# Fitting a minibinder to a Vibrio ferredoxin domain

The target, a 2Fe-2S ferredoxin-type domain-containing protein from Vibrio: MAIIIPPNTLIKDYLQDQNIPSNIQCGEGFCGACKRRCKGSVTYTTEPIAWLNDNEVLVCCALTQQSEVEIIS

The starting design, a helical minibinder of 91 residues: MSLEEAEKWAERIGRKAVKLAKRYGLSDEVTRVFKKIVKLVALQRAADQGDKEAEEEYEKFKPEVVSEFRKLGINEQVRNFIKDLKKIMQQ

Predicted complex (target, then binder):
Amino acid sequence: MAIIIPPNTLIKDYLQDQNIPSNIQCGEGFCGACKRRCKGSVTYTTEPIAWLNDNEVLVCCALTQQSEVEIIS
Amino acid sequence: MSLEEAEKWAERIGRKAVKLAKRYGLSDEVTRVFKKIVKLVALQRAADQGDKEAEEEYEKFKPEVVSEFRKLGINEQVRNFIKDLKKIMQQ
Repeated sequence: MAIIIPPNTLIKDYLQDQNIPSNIQCGEGFCGACKRRCKGSVTYTTEPIAWLNDNEVLVCCALTQQSEVEIIS
Repeated sequence: MSLEEAEKWAERIGRKAVKLAKRYGLSDEVTRVFKKIVKLVALQRAADQGDKEAEEEYEKFKPEVVSEFRKLGINEQVRNFIKDLKKIMQQ
């Protein structure tokens, strides 16, 4: 199931508004619990030190930019 | 990477993290938690490559690290330390 996150949007806030579980545990970008597969690019509100592959995002601290981001998993 | 390779990486990065933490004047408690965070990231890396033992260790260790982290006070000094730690982890 794909979820489309609008531009200029904090992903965790959007998921909460849509009543979609986010599995946020640390909220600080290190534990990896909130990791999702994605298409598109984000910036982060805190330095993400969790292990991330290409096309992955930490929804607890990710902010979409001028383009929408698709959460695939 | 295998669990064994991830543990070696975590030991190497952990030693650098301790030195960095001393430069920032971080407490022993903060330093110990971040050494655990480095190990947790190593386990994430190995689990992502299919190592089932690493995945099991990651799931067991994660709540411990998160709980200990929540007890810390995070200030600007710690956030600057994290930025430098990320650079070390990417080398």

The site is mostly loops. One stretch of the target, from Q25 to A33, presents F30 and C31 to the binder's second and third helices. Another, from T45 to N53, offers the acidic E47 to helix 4 and the large ring of W51 to helix 2. The target's K35 and E56 sit on nearby strands.

All structures and binding outcomes here are computed, not measured. Each mutant is made from, and compared with, the parent sequence, meaning the best design so far. Changes are always in the binder.

## Helix 2 between the target's loops

Q: Binder Q44 hydrogen bonds to the backbone of target F30, C31 and W51, and rests against A50. Claim: the Q44->N mutant and the parent sequence are predicted to bind about equally. True or false?

A: False; the mutant is predicted to bind better, and becomes the parent sequence. The shorter amide trades those contacts for a hydrogen bond to target K35. Binder D48 gains a salt bridge to the same lysine, while binder V66 loses touch with target C31. Engaging the lysine seems to outweigh the losses.

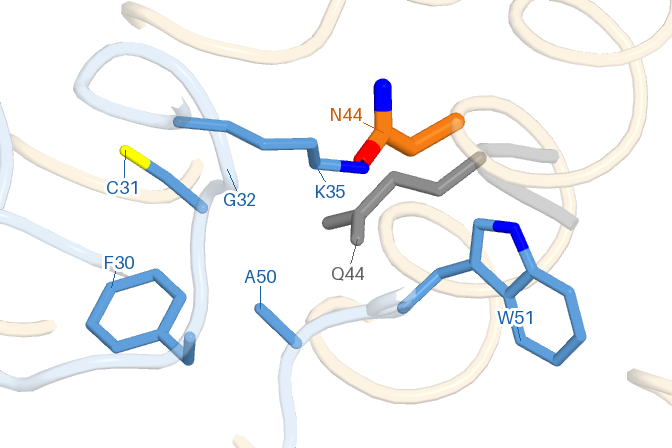
Q44->N, with the old side chain gray, the new one orange, and target F30, C31, G32, K35, A50 and W51 blue. Here and below, any dashes link polar atoms that lie close in one sampled model; the text counts only contacts that most of the models share.

## Along helices 3 and 4

Q: Binder V66, on helix 3, lies against target C26 and F30. How would predicted binding shift with V66->A?

A: It would likely weaken. Alanine touches target Q25 and C26 but no longer reaches F30. Helix 2 picks up contacts with target I49 and W51, yet loses its salt bridge to K35. Less nonpolar contact with the phenyl ring is a plausible cause.

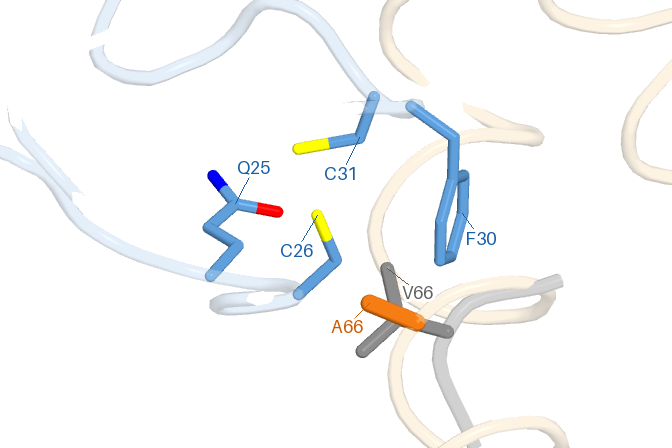
V66->A beside target Q25, C26, F30 and C31.

Q: Binder N80, on helix 4, has no lasting contact with the target. True or false: N80->A is predicted to bind less tightly than the parent sequence.

A: False; predicted binding is roughly equal, and the change is not kept. Alanine makes no lasting contact either, which probably explains the indifference.

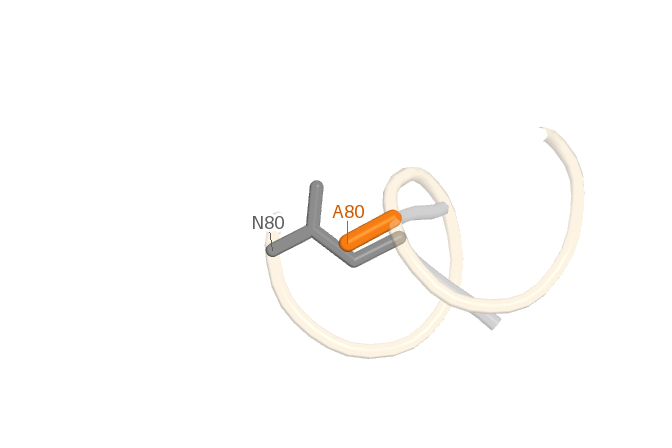
N80->A, with no target residue near enough to draw.

Q: Binder Y58, on helix 3, hydrogen bonds to the backbone of target C31. True or false: Y58->F would favor predicted binding.

A: False; it is predicted to disfavor binding. Phenylalanine only grazes target C31, and binder D48 swaps its salt bridge with target K35 for a hydrogen bond to W51. The two side chains differ by just a hydroxyl, so that group's hydrogen bond probably matters.

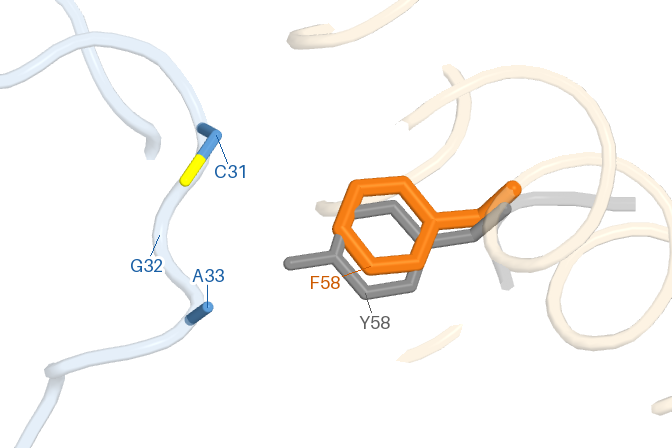
Y58->F near target C31, G32 and A33.

Q: Binder F69, further along helix 3, leans on target E28 and F30. Should I expect F69->H to leave binding intact, or change it?

A: Expect a change for the better, and H69 joins the parent sequence. Histidine touches the same residues, so contacts alone do not explain the gain. A ring with polar atoms may suit a spot shared by a carboxylate and a phenyl group.

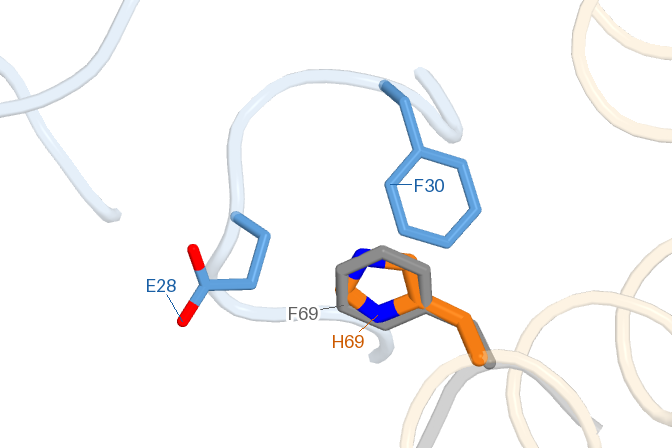
F69->H alongside target E28 and F30.

## Across both target loops

Q: Binder R45, on helix 2, lies against target W51, while binder K62, on helix 3, contacts target Q25 and C31. Assume R45->L/K62->A is introduced. Is binding predicted to drop?

A: Yes, it is predicted to drop sharply. Leucine still meets target W51, but alanine hardly reaches Q25. Binder V41 shifts from target A50 and W51 to I49, and binder D48 stops resting on W51. New contacts from binder Y58 and V66 evidently do not compensate. Either change, or both, could be responsible.

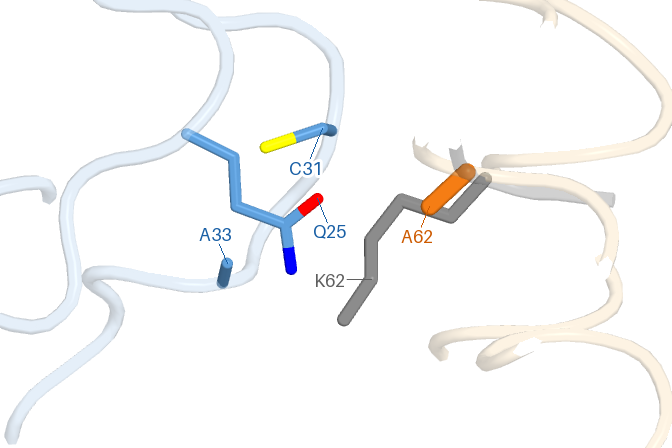
K62->A with target Q25, C31 and A33.

Q: Binder K83, on helix 4, rests on target E47. Claim: K83->R leaves predicted binding about equal to that of the parent sequence. True or false?

A: True, the predictions are about equal, and lysine stays. Arginine keeps the positive charge but only brushes the glutamate, suggesting that close packing here contributes little.

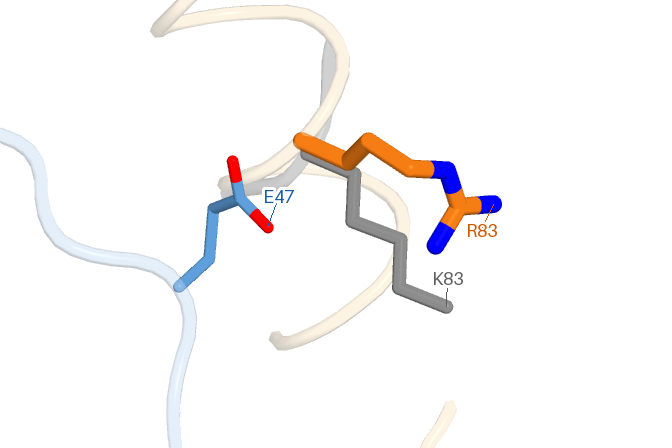
K83->R next to target E47.

Q: Binder I37, on helix 2, touches both loops, at target F30 and I49. How would predicted binding shift if the binder took on I37->S?

A: It would likely weaken a great deal. The mutant cannot be placed on the target with confidence, so its contacts are unknown. Small, polar serine is presumably a poor substitute for a branched hydrocarbon between two nonpolar side chains.

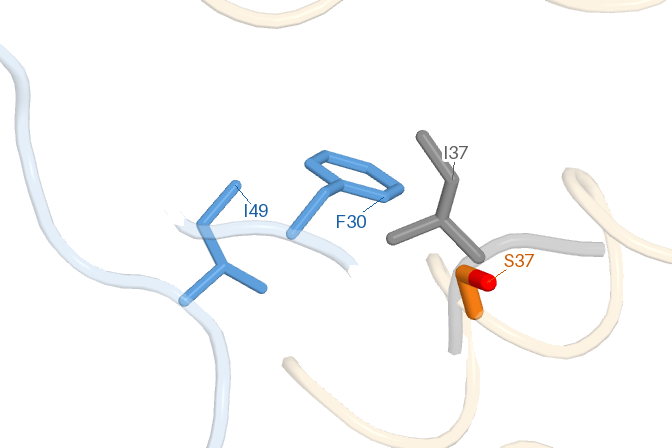
I37->S with target F30 and I49.

Q: Binder N44 hydrogen bonds to target K35, and binder I82, on helix 4, sits against target E47. True or false: N44->D/I82->L is predicted to bind less tightly than the parent sequence.

A: False; it is predicted to bind more tightly, and both changes carry forward. Aspartate forms a salt bridge with target K35 and touches W51, while leucine keeps the E47 contact. Binder D48 gives up its own bridge to the lysine and hydrogen bonds to target W51 and N53. Binder V66 regains target C31, and binder K86 leaves target I49. The new charge pair is an appealing explanation, but neither change is tested alone.

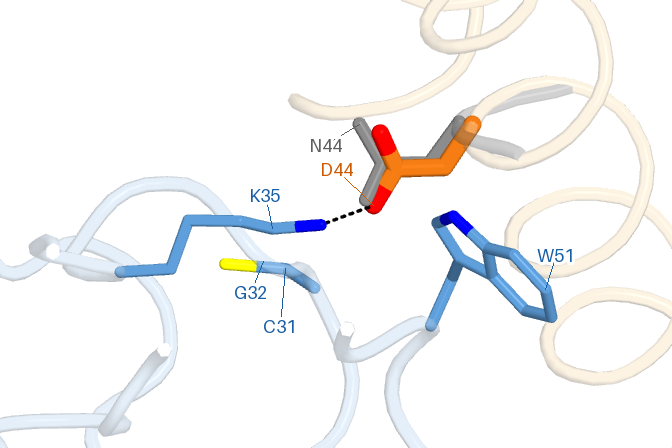
N44->D among target C31, G32, K35 and W51.

Q: Binder R70, on helix 3, hydrogen bonds to the backbone of target Q25. True or false: relative to the parent sequence, R70->Y would favor predicted binding.

A: False; modelled binding weakens. Tyrosine finds no stable partner, although binder K86 recovers its contact with target I49. A rigid ring probably cannot present a hydrogen bond donor where the long, flexible arginine does.

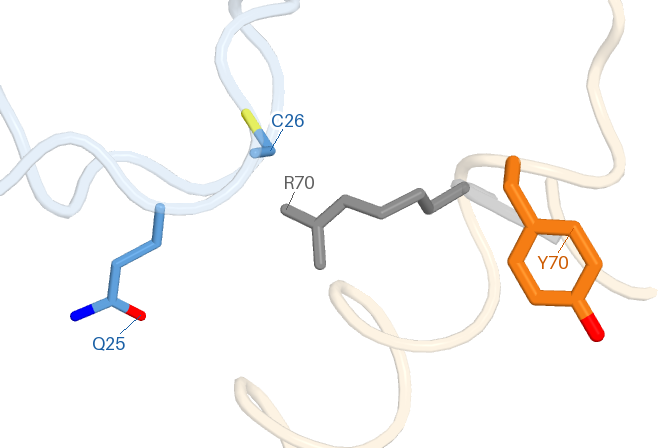
R70->Y near target Q25 and C26.

## The target loop bearing E47 and W51

Q: Binder R45 lies along target W51. Should I expect R45->I to leave binding intact, or change it?

A: Expect a large change for the worse. Isoleucine still touches the tryptophan, but binder V41 loses target A50 and binder V66 loses target C31. Merely touching the ring appears insufficient. Arginine's flat, charged tip can interact favorably with an aromatic face, which may be what isoleucine lacks.

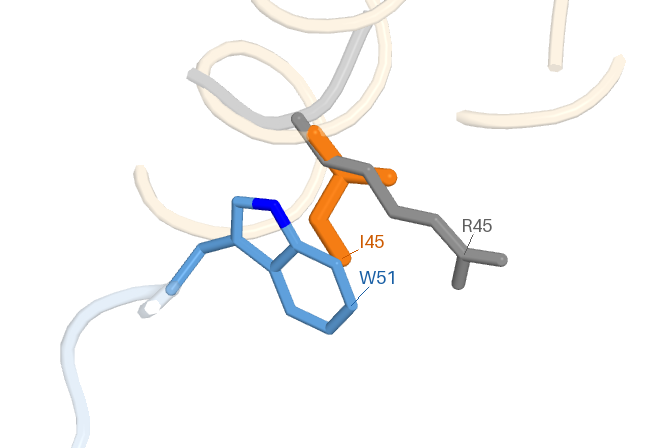
R45->I beside target W51.

Q: Binder D48, on helix 2, rests on target W51 and hydrogen bonds to it and N53, but sits near the like charge of target E56. Assume D48->I is introduced. Is binding predicted to drop?

A: Yes, it is predicted to drop. Isoleucine only skims target K35, W51 and N53, and binder V41, D44 and V66 lose some packing. The hydrogen bonds seem to be worth more than any relief from charge repulsion.

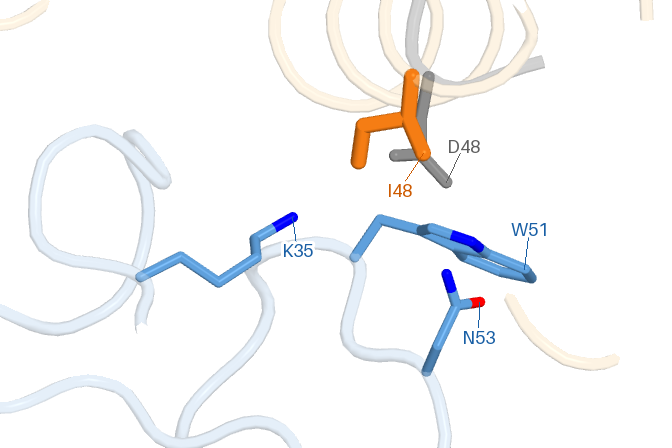
D48->I with target K35, W51 and N53.

Q: Binder K83 still contacts target E47. Claim: the K83->L mutant and the parent sequence are predicted to bind about equally. True or false?

A: True, and the parent sequence stays as it is. Leucine rests on the glutamate too. Together with the arginine result, this suggests that the position does not need a positive charge, despite its acidic neighbor.

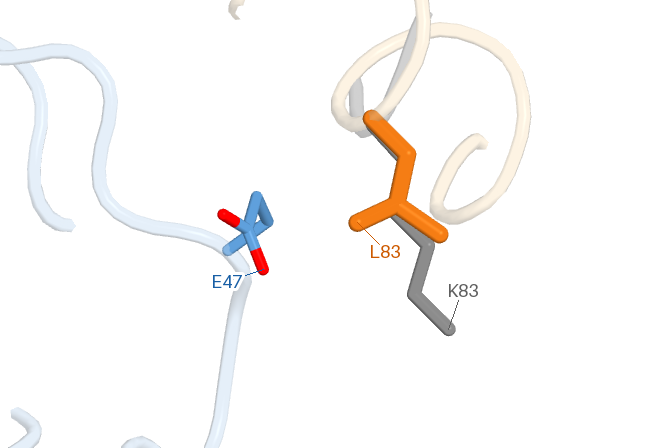
K83->L next to target E47.

## Around target F30

Q: Binder H69 sits against target E28 and F30. How would predicted binding shift with H69->Y?

A: It would probably not shift, so histidine remains. Tyrosine keeps both contacts. It also combines a ring with a polar group, which fits the idea that this spot likes a little of each.

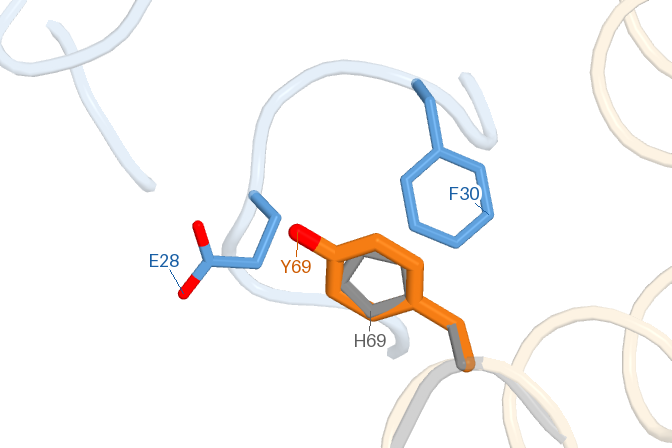
H69->Y alongside target E28 and F30.

Q: Binder L40, on helix 2, nestles against target F30 and C31. True or false: L40->R is predicted to bind less tightly than the parent sequence.

A: True, and by a wide predicted margin. No reliable bound arrangement emerges. The likely difficulty is forcing a long, charged side chain into a largely nonpolar contact.

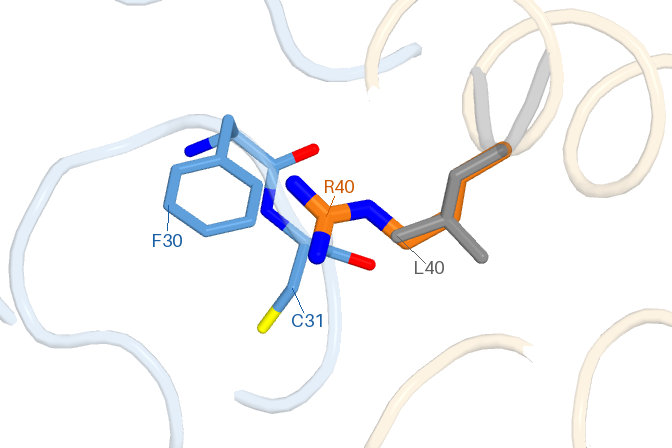
L40->R laid onto the earlier design's pose, with target F30 and C31.

Q: Lysine is another possible replacement for binder L40 against target F30 and C31. True or false: L40->K would favor predicted binding.

A: False; it is predicted to disfavor binding strongly, and again the binder's placement is uncertain. Two differently shaped cations fare alike, pointing to the cost of burying a charge, the loss of leucine's fit, or both.

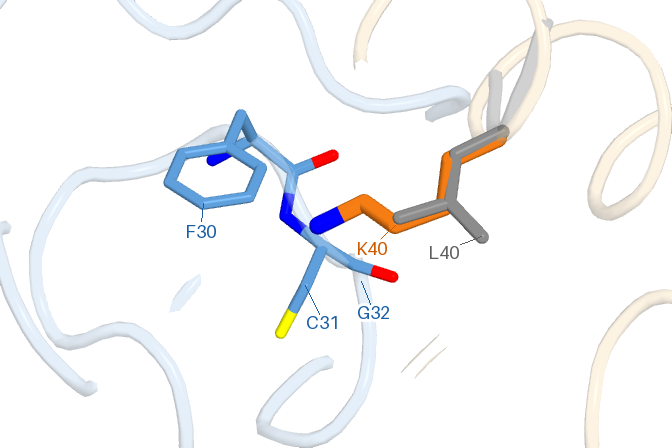
L40->K laid onto the earlier design's pose, with target F30, C31 and G32.

## The two flanks of the site

Q: Binder R45 contacts target W51, and binder K62 now lies across target Q25, C31 and A33. Should I expect R45->Y/K62->L to leave binding intact, or change it?

A: Expect a change for the worse. Tyrosine stays on target W51, but leucine retains only C31. Binder D44 loses target W51, and binder V66 trades target C31 for Q25, though binder Y58 adds a hydrogen bond to the backbone of target A33. The reach or charge of the original residues may matter, but their effects cannot be separated.

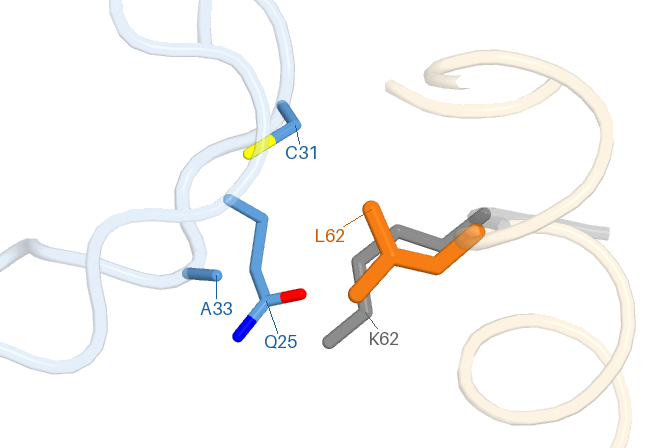
K62->L with target Q25, C31 and A33.

Q: Binder E76, in the loop between helices 3 and 4, has no persistent target contact. Assume E76->K is introduced. Is binding predicted to drop?

A: No, it is predicted to stay level, and the change is not adopted. Lysine makes only glancing contact with target E28, probably too little for the opposite charges to help.

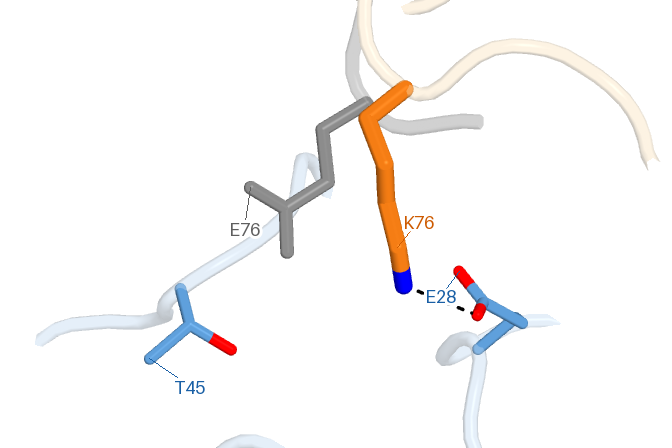
E76->K near target E28 and T45.

Q: Binder D48 hydrogen bonds to target W51 and N53, close to E56. Claim: D48->F and the parent sequence are predicted to bind about equally. True or false?

A: False; the mutant is predicted to bind worse. Phenylalanine leans on target N53 but offers no hydrogen bonds. As with isoleucine, a nonpolar side chain seems unable to replace aspartate's polar interactions.

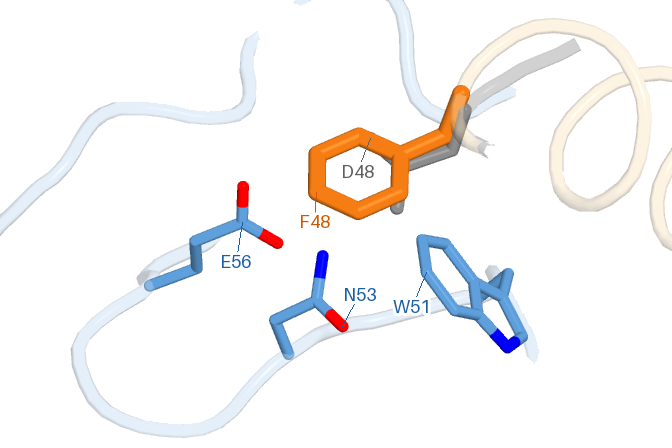
D48->F with target W51, N53 and E56.

## The interface as a whole

The best design carries Q44->D/F69->H/I82->L and is predicted to bind far better than the starting design, with a confidently modelled interface.

Its sequence: MSLEEAEKWAERIGRKAVKLAKRYGLSDEVTRVFKKIVKLVALDRAADQGDKEAEEEYEKFKPEVVSEHRKLGINEQVRNFLKDLKKIMQQ

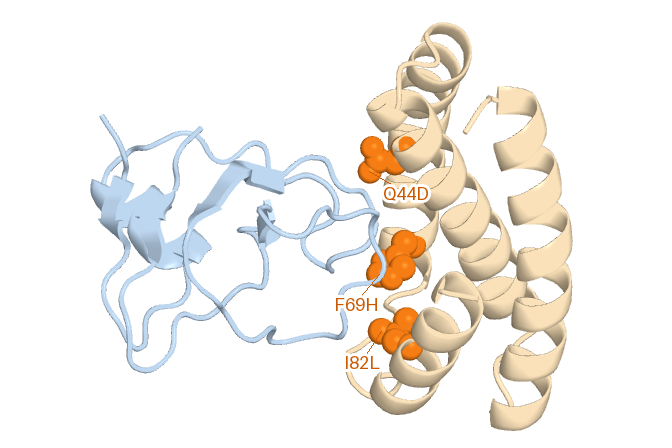
The final complex, with the target pale blue, the binder pale orange, and side chains that differ from the start as orange spheres.

The predictions favor a nonpolar center around target F30, supplied by binder I37, L40 and V66. Beside it, binder position 69 does best with a ring bearing a polar group, either histidine or tyrosine. Binder Y58 and R70 add hydrogen bonds to the backbone of the same target loop. Binder K62 also lies along that loop, although its contribution is never isolated.

Around target K35, W51 and N53, the predictions favor polar and charged partners. Binder position 44 suits a short side chain that engages the lysine: asparagine beats glutamine, and aspartate does better still when paired with binder L82. Binder position 45 prefers arginine against the tryptophan, and position 48 prefers aspartate, even near another acid. On helix 4, binder L82 and K86 meet target E47, the latter through a salt bridge, while positions 76, 80 and 83 tolerate the changes tried.

The largest predicted penalties come from serine at binder position 37, a positive charge at 40, isoleucine at 45, and the pair R45->L/K62->A. The predictions also advise against shrinking binder V66 or giving up the hydrogen bonds of D48, Y58 and R70.